The binder covered a patch of low molecular weight phosphotyrosine protein phosphatase made mostly of loops, with short stretches of helix alongside. This surface offered several tyrosine rings together with acidic and basic side chains.

Target sequence: MAEVGSKSVLFVCLGNICRSPIAEAVFRKLVTDENVSDNWRIDSAATSTYEVGNPPDYRGQNCMKKHGIHMQHIARQITREDFATFDYILCMDESNLRDLNRKSNQVKNCKAKIELLGSYDPQKQLIIEDPYYGNDSDFEVVYQQCLRCCKAFLEKTH

Starting binder, a 65-residue minibinder: QHLVSSPEDKRRVGAMFVRRVATFRRLQGPDEDREHLLEHVRVLEAIGVLSAAEAAALRRQIRAR

All structures and outcomes here were computed, and none was tested by experiment. Each variant was made from the best design so far, called the template, and compared with it. Substitutions always refer to the binder.

## Variant 1: R20L

Arg20, in the binder's first helix, lay against target Tyr50 and Tyr132 and formed a salt bridge with Glu51. With leucine there, predicted binding was weaker, and the template stayed. The variant could not be placed reliably on the target. Leucine cannot pair with a carboxylate, so losing the polar partner for Glu51 may have contributed.

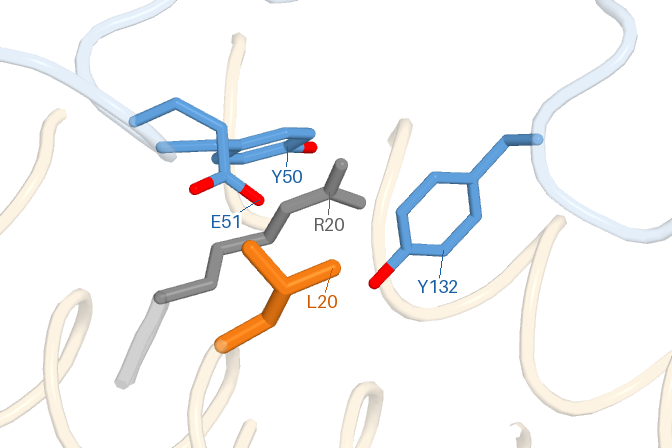
R20L beside target Tyr50, Glu51 and Tyr132, with the old side chain in gray, the new one in orange and target residues in blue. Each close-up shows one of several predicted models, with close polar atoms joined by dashes; the text counts only contacts that most of the models share.

## Variant 2: V4Y

Val4, in the binder's N-terminal loop, touched target Tyr133 and shared a backbone hydrogen bond with it. Tyrosine was expected to hurt and was not kept. The binding mode became uncertain, perhaps because a large ring was hard to fit where the backbones met.

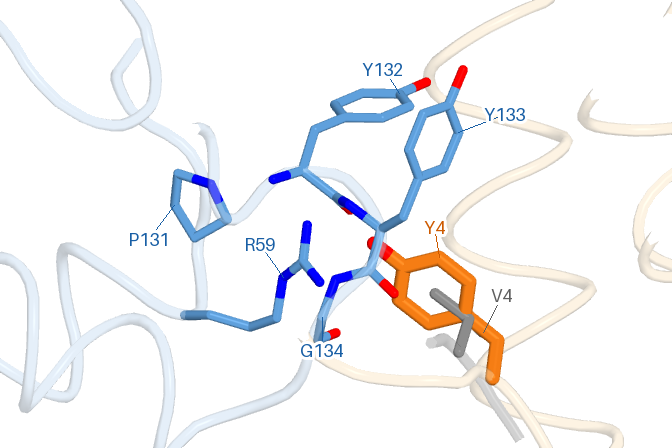
V4Y laid onto the template's pose, near target Arg59, Tyr132 and Tyr133.

## Variant 3: L3Y

Leu3, in the same loop, only grazed target Tyr133. Tyrosine was predicted to stabilize the complex greatly, and this variant became the template. The new ring rested against Tyr133, as did binder Ile47, while binder His36 reached target Leu14 and binder His40 gained a hydrogen bond to target Tyr50. The broad aromatic face probably covered Tyr133 better than leucine had, helping the second helix settle too.

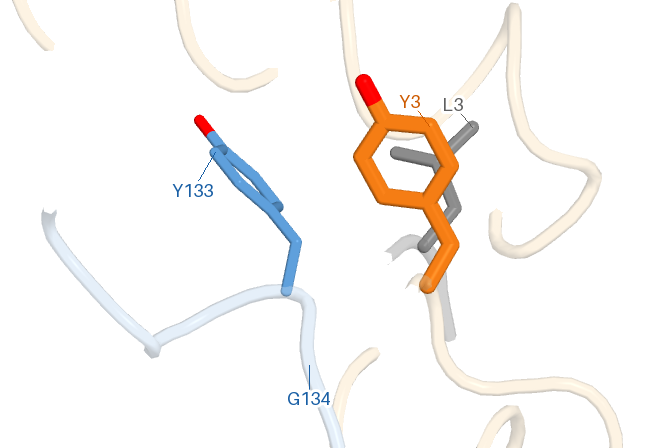
L3Y beside target Tyr133 and Gly134.

## Variant 4: L44F

Leu44, in the binder's second helix, leaned on target Tyr133. Phenylalanine made predicted binding much weaker, so the template was unchanged. The ring reached both Tyr132 and Tyr133, but other contacts disappeared: binder Val13 with target Tyr132, the packing of binder Arg20 against target Glu51, and the hydrogen bond from binder His40 to target Tyr50. In this setting, the extra bulk seemed to displace its neighbors.

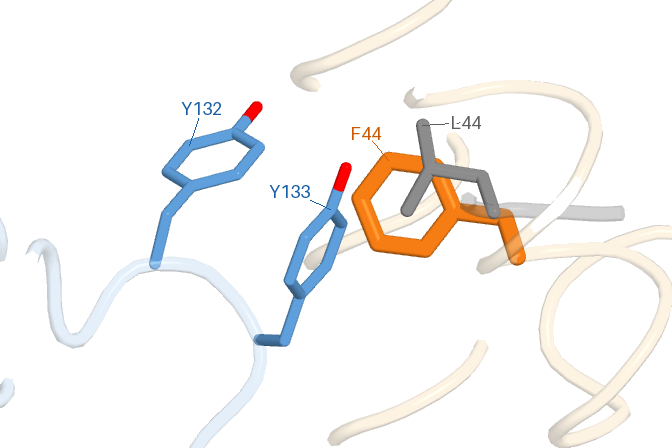
L44F beside target Tyr132 and Tyr133.

## Variant 5: R20N

Binder Arg20 lay along target Tyr50, Glu51 and Tyr132, with its salt bridge to Glu51. Asparagine was expected to help, and it was carried forward. Asn20 still touched Tyr50 and formed hydrogen bonds with Glu51 and Tyr132, although binder His36 lost contact with Tyr50. A short amide apparently satisfied these polar groups without needing a positive charge.

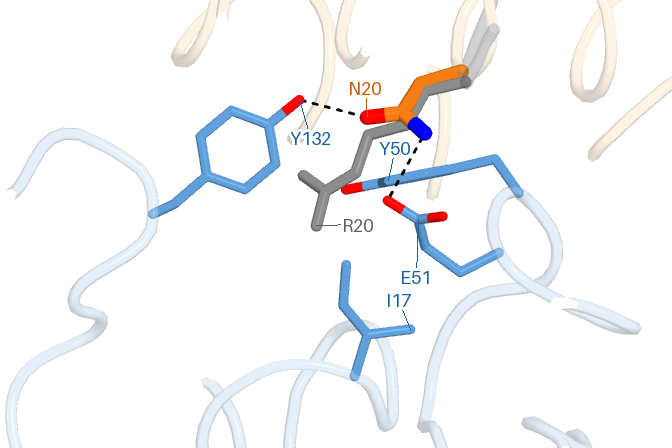
R20N among target Ile17, Tyr50, Glu51 and Tyr132.

## Variant 6: L37K

Leu37, in the binder's second helix, sat against the ring of target Tyr50. Lysine was predicted to destabilize the complex severely and was dropped. No dependable arrangement of the chains emerged. A charged group was probably a poor replacement for a nonpolar surface covering that ring.

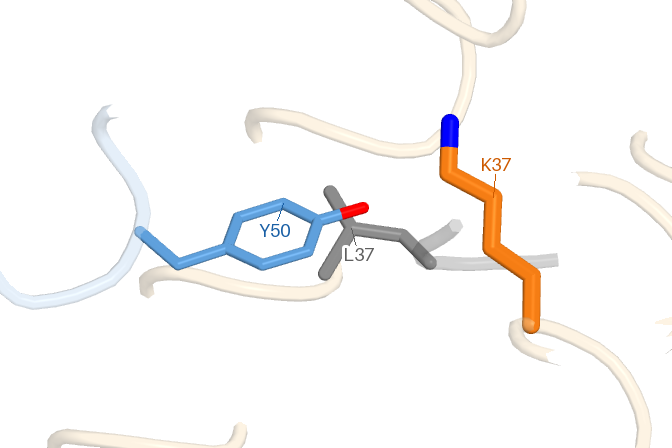
L37K beside target Tyr50.

## Variant 7: E32M/L37R

Binder Glu32 formed salt bridges with target Arg102 and Lys103, while also lying against the like-charged Asp99. Binder Leu37 touched target Tyr50. Predicted binding was far weaker for the double variant, and the template stood. Its position on the target was unresolved. Either the loss of the acid or the new charge beside Tyr50 could have been responsible.

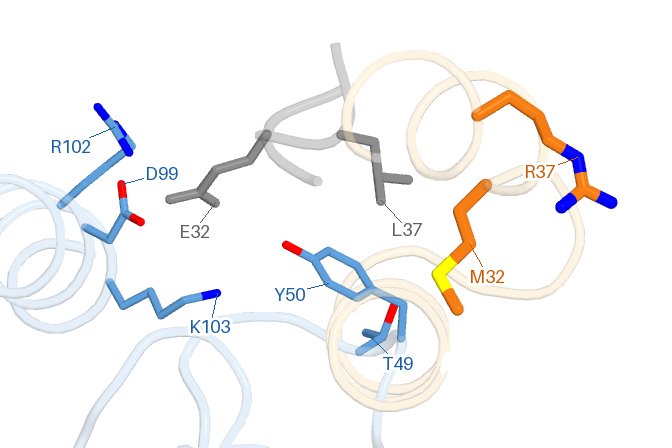
E32M/L37R laid onto the template's pose, near target Tyr50, Asp99, Arg102 and Lys103.

## Variant 8: Y3D

Binder Tyr3 rested against target Tyr133. Aspartate was expected to hurt, so tyrosine remained. Asp3 formed a hydrogen bond with target Asn135 instead. Binder Val4 and His36 regained contact with target Tyr133 and Tyr50, respectively, but binder His2 lost its hold on target Asn135 and Asp138, and binder Asn20 its bond to target Tyr132. The new polar contact apparently could not replace the aromatic one.

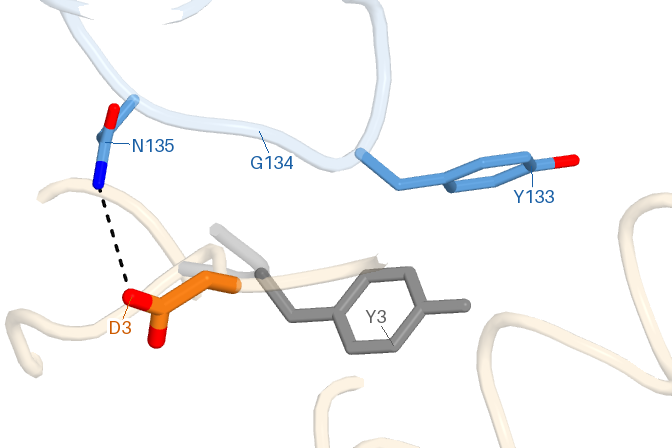
Y3D beside target Tyr133, Gly134 and Asn135.

## Variant 9: H40F/L44R

Binder His40 formed hydrogen bonds with target Tyr50 and Tyr133, and binder Leu44 touched Tyr133. Together the substitutions were predicted to destabilize the complex greatly, and neither was kept. The variant had no well-defined placement. Phenylalanine lacks histidine's hydrogen-bonding nitrogens, and arginine brought charge to a nonpolar contact, but their effects could not be separated.

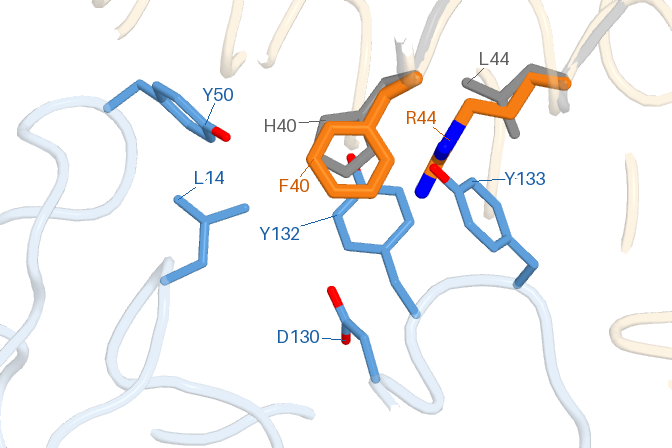
H40F/L44R laid onto the template's pose, near target Leu14, Tyr50, Tyr132 and Tyr133.

## Variant 10: N20V

Binder Asn20 touched target Tyr50 and was hydrogen-bonded to Glu51 and Tyr132. Valine gave weaker predicted binding, and asparagine stayed. Val20 kept only the Tyr50 contact. Its branched, nonpolar side chain probably took up room beside the target's polar groups while offering them no partner.

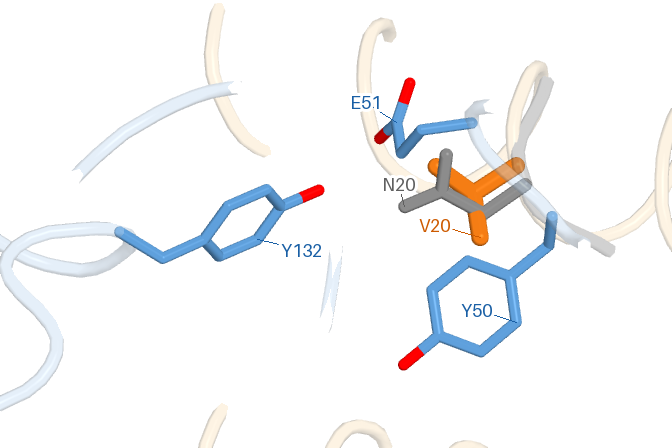
N20V beside target Tyr50, Glu51 and Tyr132.

## Variant 11: R12A/E32L

Binder Arg12 just brushed target Tyr58, while binder Glu32 sat by target Asp99 and paired with Arg102 and Lys103. This combination was expected to hurt badly and was set aside. The chains found no convincing fit. As in variant 7, removing the acid accompanied a large loss, which suggested that its salt bridges mattered, though it was never replaced alone.

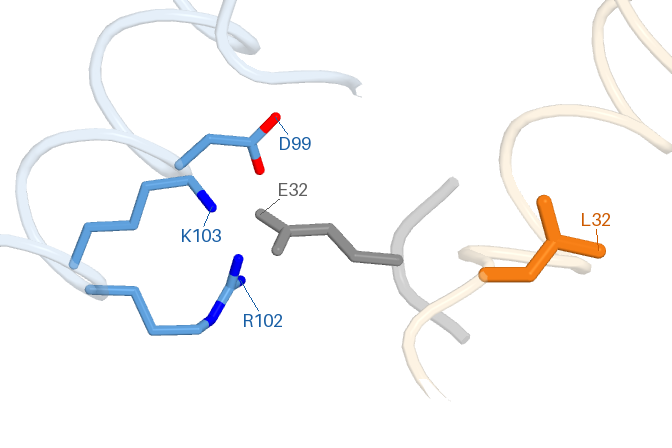
E32L laid onto the template's pose, near target Asp99, Arg102 and Lys103.

## Variant 12: Q1N/D33E

Binder Gln1 scarcely met target Asp138. Binder Asp33 lay against target Ser48 and Tyr50 and was hydrogen-bonded to both the backbone and side chain of Thr49. Predicted binding was much weaker, leaving the template in place.

Glu33 preserved those contacts, while Asn1 made no lasting ones. Binder His2 lost target Asn135 and Asp138, and binder Glu32 lost its salt bridge to target Lys103, although binder Asp9 and His40 gained contacts with target Tyr58 and Tyr133, respectively. The longer acid may have shifted the helix, or the terminal change may have loosened the loop.

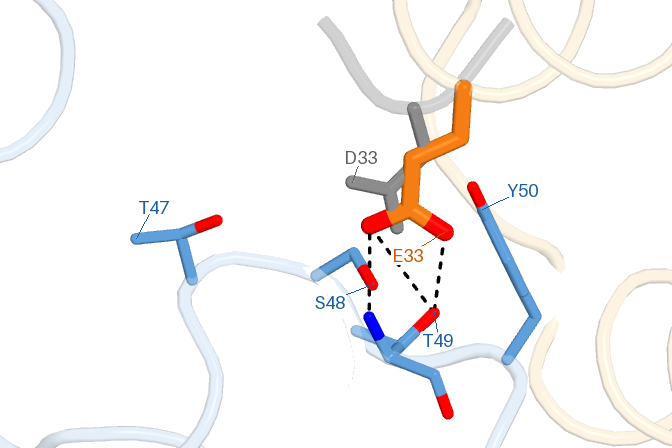
D33E beside target Ser48, Thr49 and Tyr50.

## Variant 13: H36D

Binder His36 touched target Leu14 and formed a hydrogen bond with Asp99. Aspartate left predicted binding about the same, and the template was retained. Asp36 lay against target Tyr50 instead, and binder Arg19 gained contact with target Asn54. The histidine's contacts were apparently either minor or offset by the new ones.

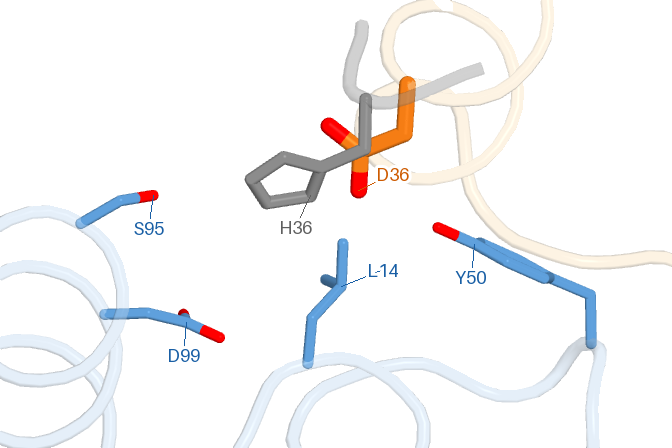
H36D among target Leu14, Tyr50, Ser95 and Asp99.

## Variant 14: M16Q

Met16, in the binder's first helix, lay against target Tyr132. Glutamine was expected neither to help nor to hurt, and methionine stayed. Gln16 only skimmed target Glu51 and Asn54. Binder Asn20 switched a hydrogen bond from target Tyr132 to Asn54, and binder His36 and His40 settled against target Tyr50. Meanwhile, binder Arg19 lost its salt bridge to target Glu51, and binder His2 its bond to target Asp138. Gains and losses seemed to cancel.

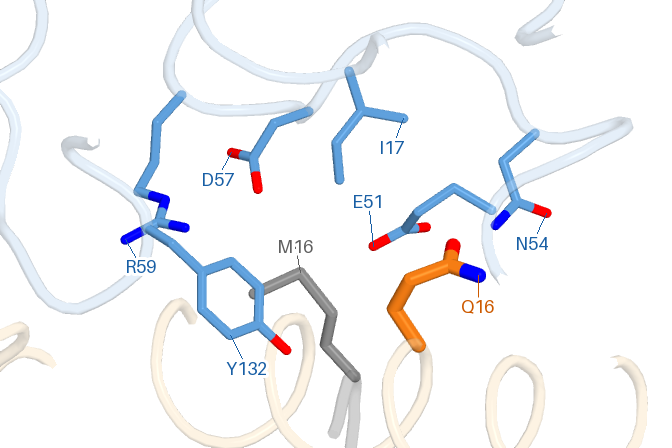
M16Q near target Glu51, Asn54, Asp57 and Tyr132.

## Variant 15: L37N

Binder Leu37 covered part of target Tyr50. Asparagine was predicted to destabilize the complex sharply and was not adopted. The binder could no longer be positioned with confidence. Since a neutral amide fared as poorly as lysine, the likely common cause was the loss of leucine's hydrophobic surface.

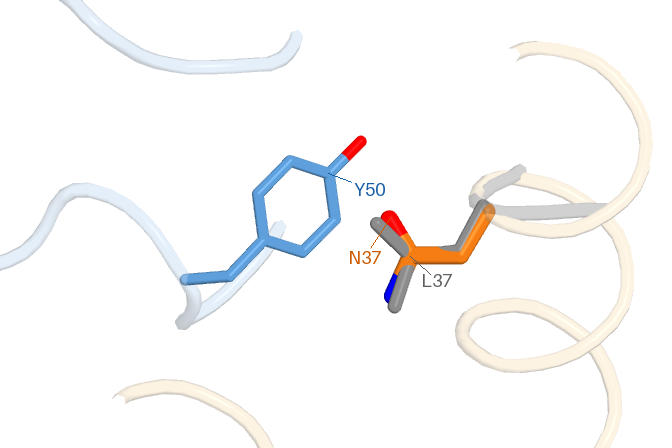
L37N laid onto the template's pose, beside target Tyr50.

## Variant 16: N20A/L44F

Binder Asn20 touched target Tyr50 and formed hydrogen bonds with Glu51 and Tyr132, while binder Leu44 leaned on target Tyr133. Predicted binding was far stronger with both substitutions, and this variant became the template.

Ala20 made only glancing contact with Tyr50 and Glu51, and Phe44 spanned Tyr132 and Tyr133. Binder Met16 moved from Tyr132 to target Asp57 and Tyr58, and binder Asp9 gained a hydrogen bond to Tyr58. Binder His36 and Ile47 lost their links to target Asp99 and Tyr133, respectively.

L44F had been expected to hurt badly when position 20 held arginine. A small residue there may have left room for the interface to adjust around the ring. Alanine was never tried alone, however, so the gain belonged to the pair.

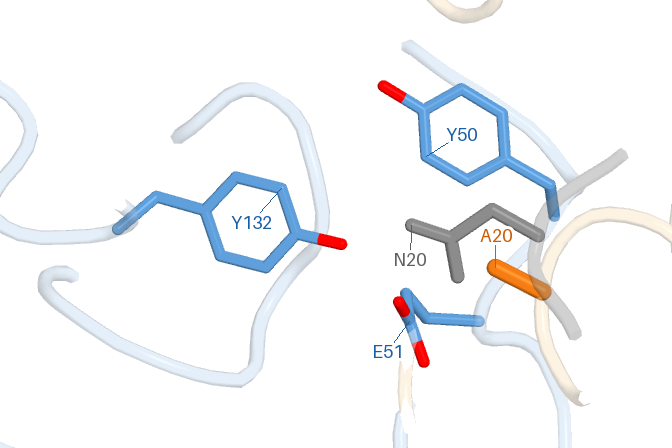
N20A beside target Tyr50, Glu51 and Tyr132.

## Variant 17: A20W

Binder Ala20 sat at the edge of contact with target Tyr50 and Glu51. Tryptophan was expected to hurt severely, and alanine was retained. No reliable complex was modelled. The large, rigid indole probably could not fit a space that flexible arginine had once negotiated.

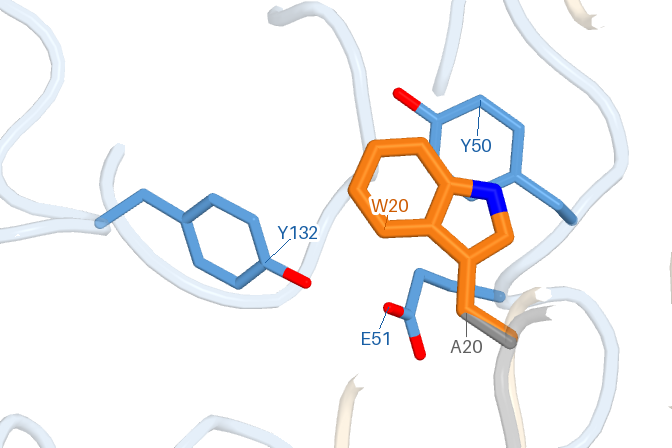
A20W laid onto the template's pose, near target Tyr50, Glu51 and Tyr132.

## Variant 18: R12S/H40V

Binder Arg12 lay against target Tyr58. Binder His40 touched target Tyr50 and Tyr132 and was hydrogen-bonded to Tyr50 and Tyr133. Predicted binding became much weaker, and the template stayed. The variant's orientation was left in doubt. Valine could not reproduce the histidine's hydrogen bonds, but shortening Arg12 may also have contributed.

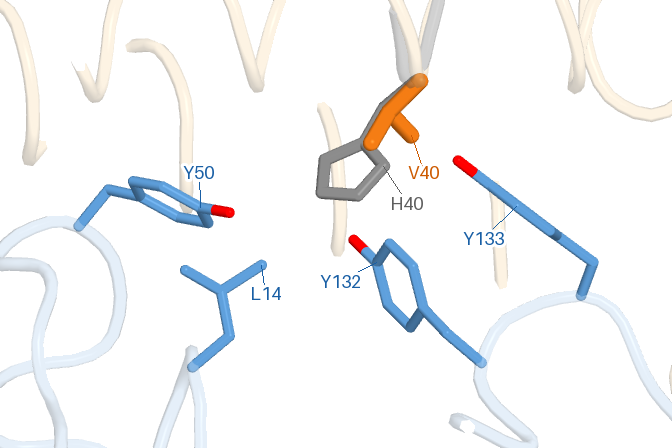
H40V laid onto the template's pose, near target Leu14, Tyr50, Tyr132 and Tyr133.

## What the predictions favored

The best design was variant 16, which differed from the start by L3Y/R20A/L44F. Its interface was modelled with confidence, and its predicted binding was far stronger than that of the starting binder.

Final binder: QHYVSSPEDKRRVGAMFVRAVATFRRLQGPDEDREHLLEHVRVFEAIGVLSAAEAAALRRQIRAR

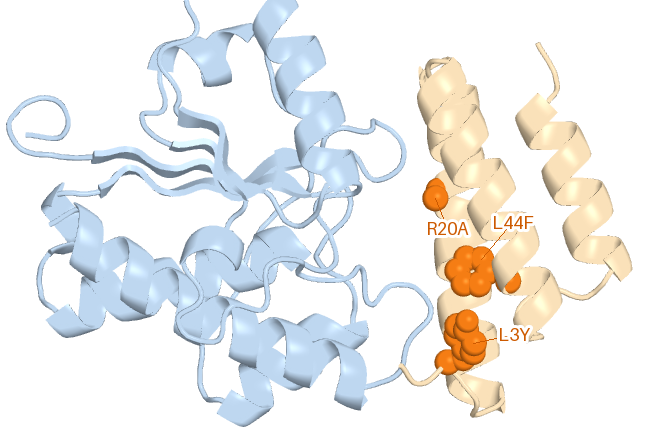
The whole final complex, with the target in pale blue, the binder in pale orange and the side chains that differ from the start as orange spheres.

The predictions favored a binder built around target Tyr50, Tyr132 and Tyr133. On the binder, that meant an aromatic ring at position 3 against Tyr133, compact valine at 4 where the backbones paired, and hydrophobic leucine at 37 against Tyr50. Phenylalanine at 44 was favored together with alanine at 20, whereas asparagine was the best residue tried at 20 alongside Leu44.

The predictions also supported keeping binder His40 among the tyrosines, Glu32 opposite target Arg102 and Lys103, Asp33 at target Thr49, and Arg12 by target Tyr58, although that evidence came only from double substitutions. Binder positions 16 and 36 each tolerated a polar replacement. The changes to avoid were aspartate at 3, a large ring at 4, polar or charged residues at 37, leucine, valine or tryptophan at 20, and phenylalanine at 44 while arginine remained at 20.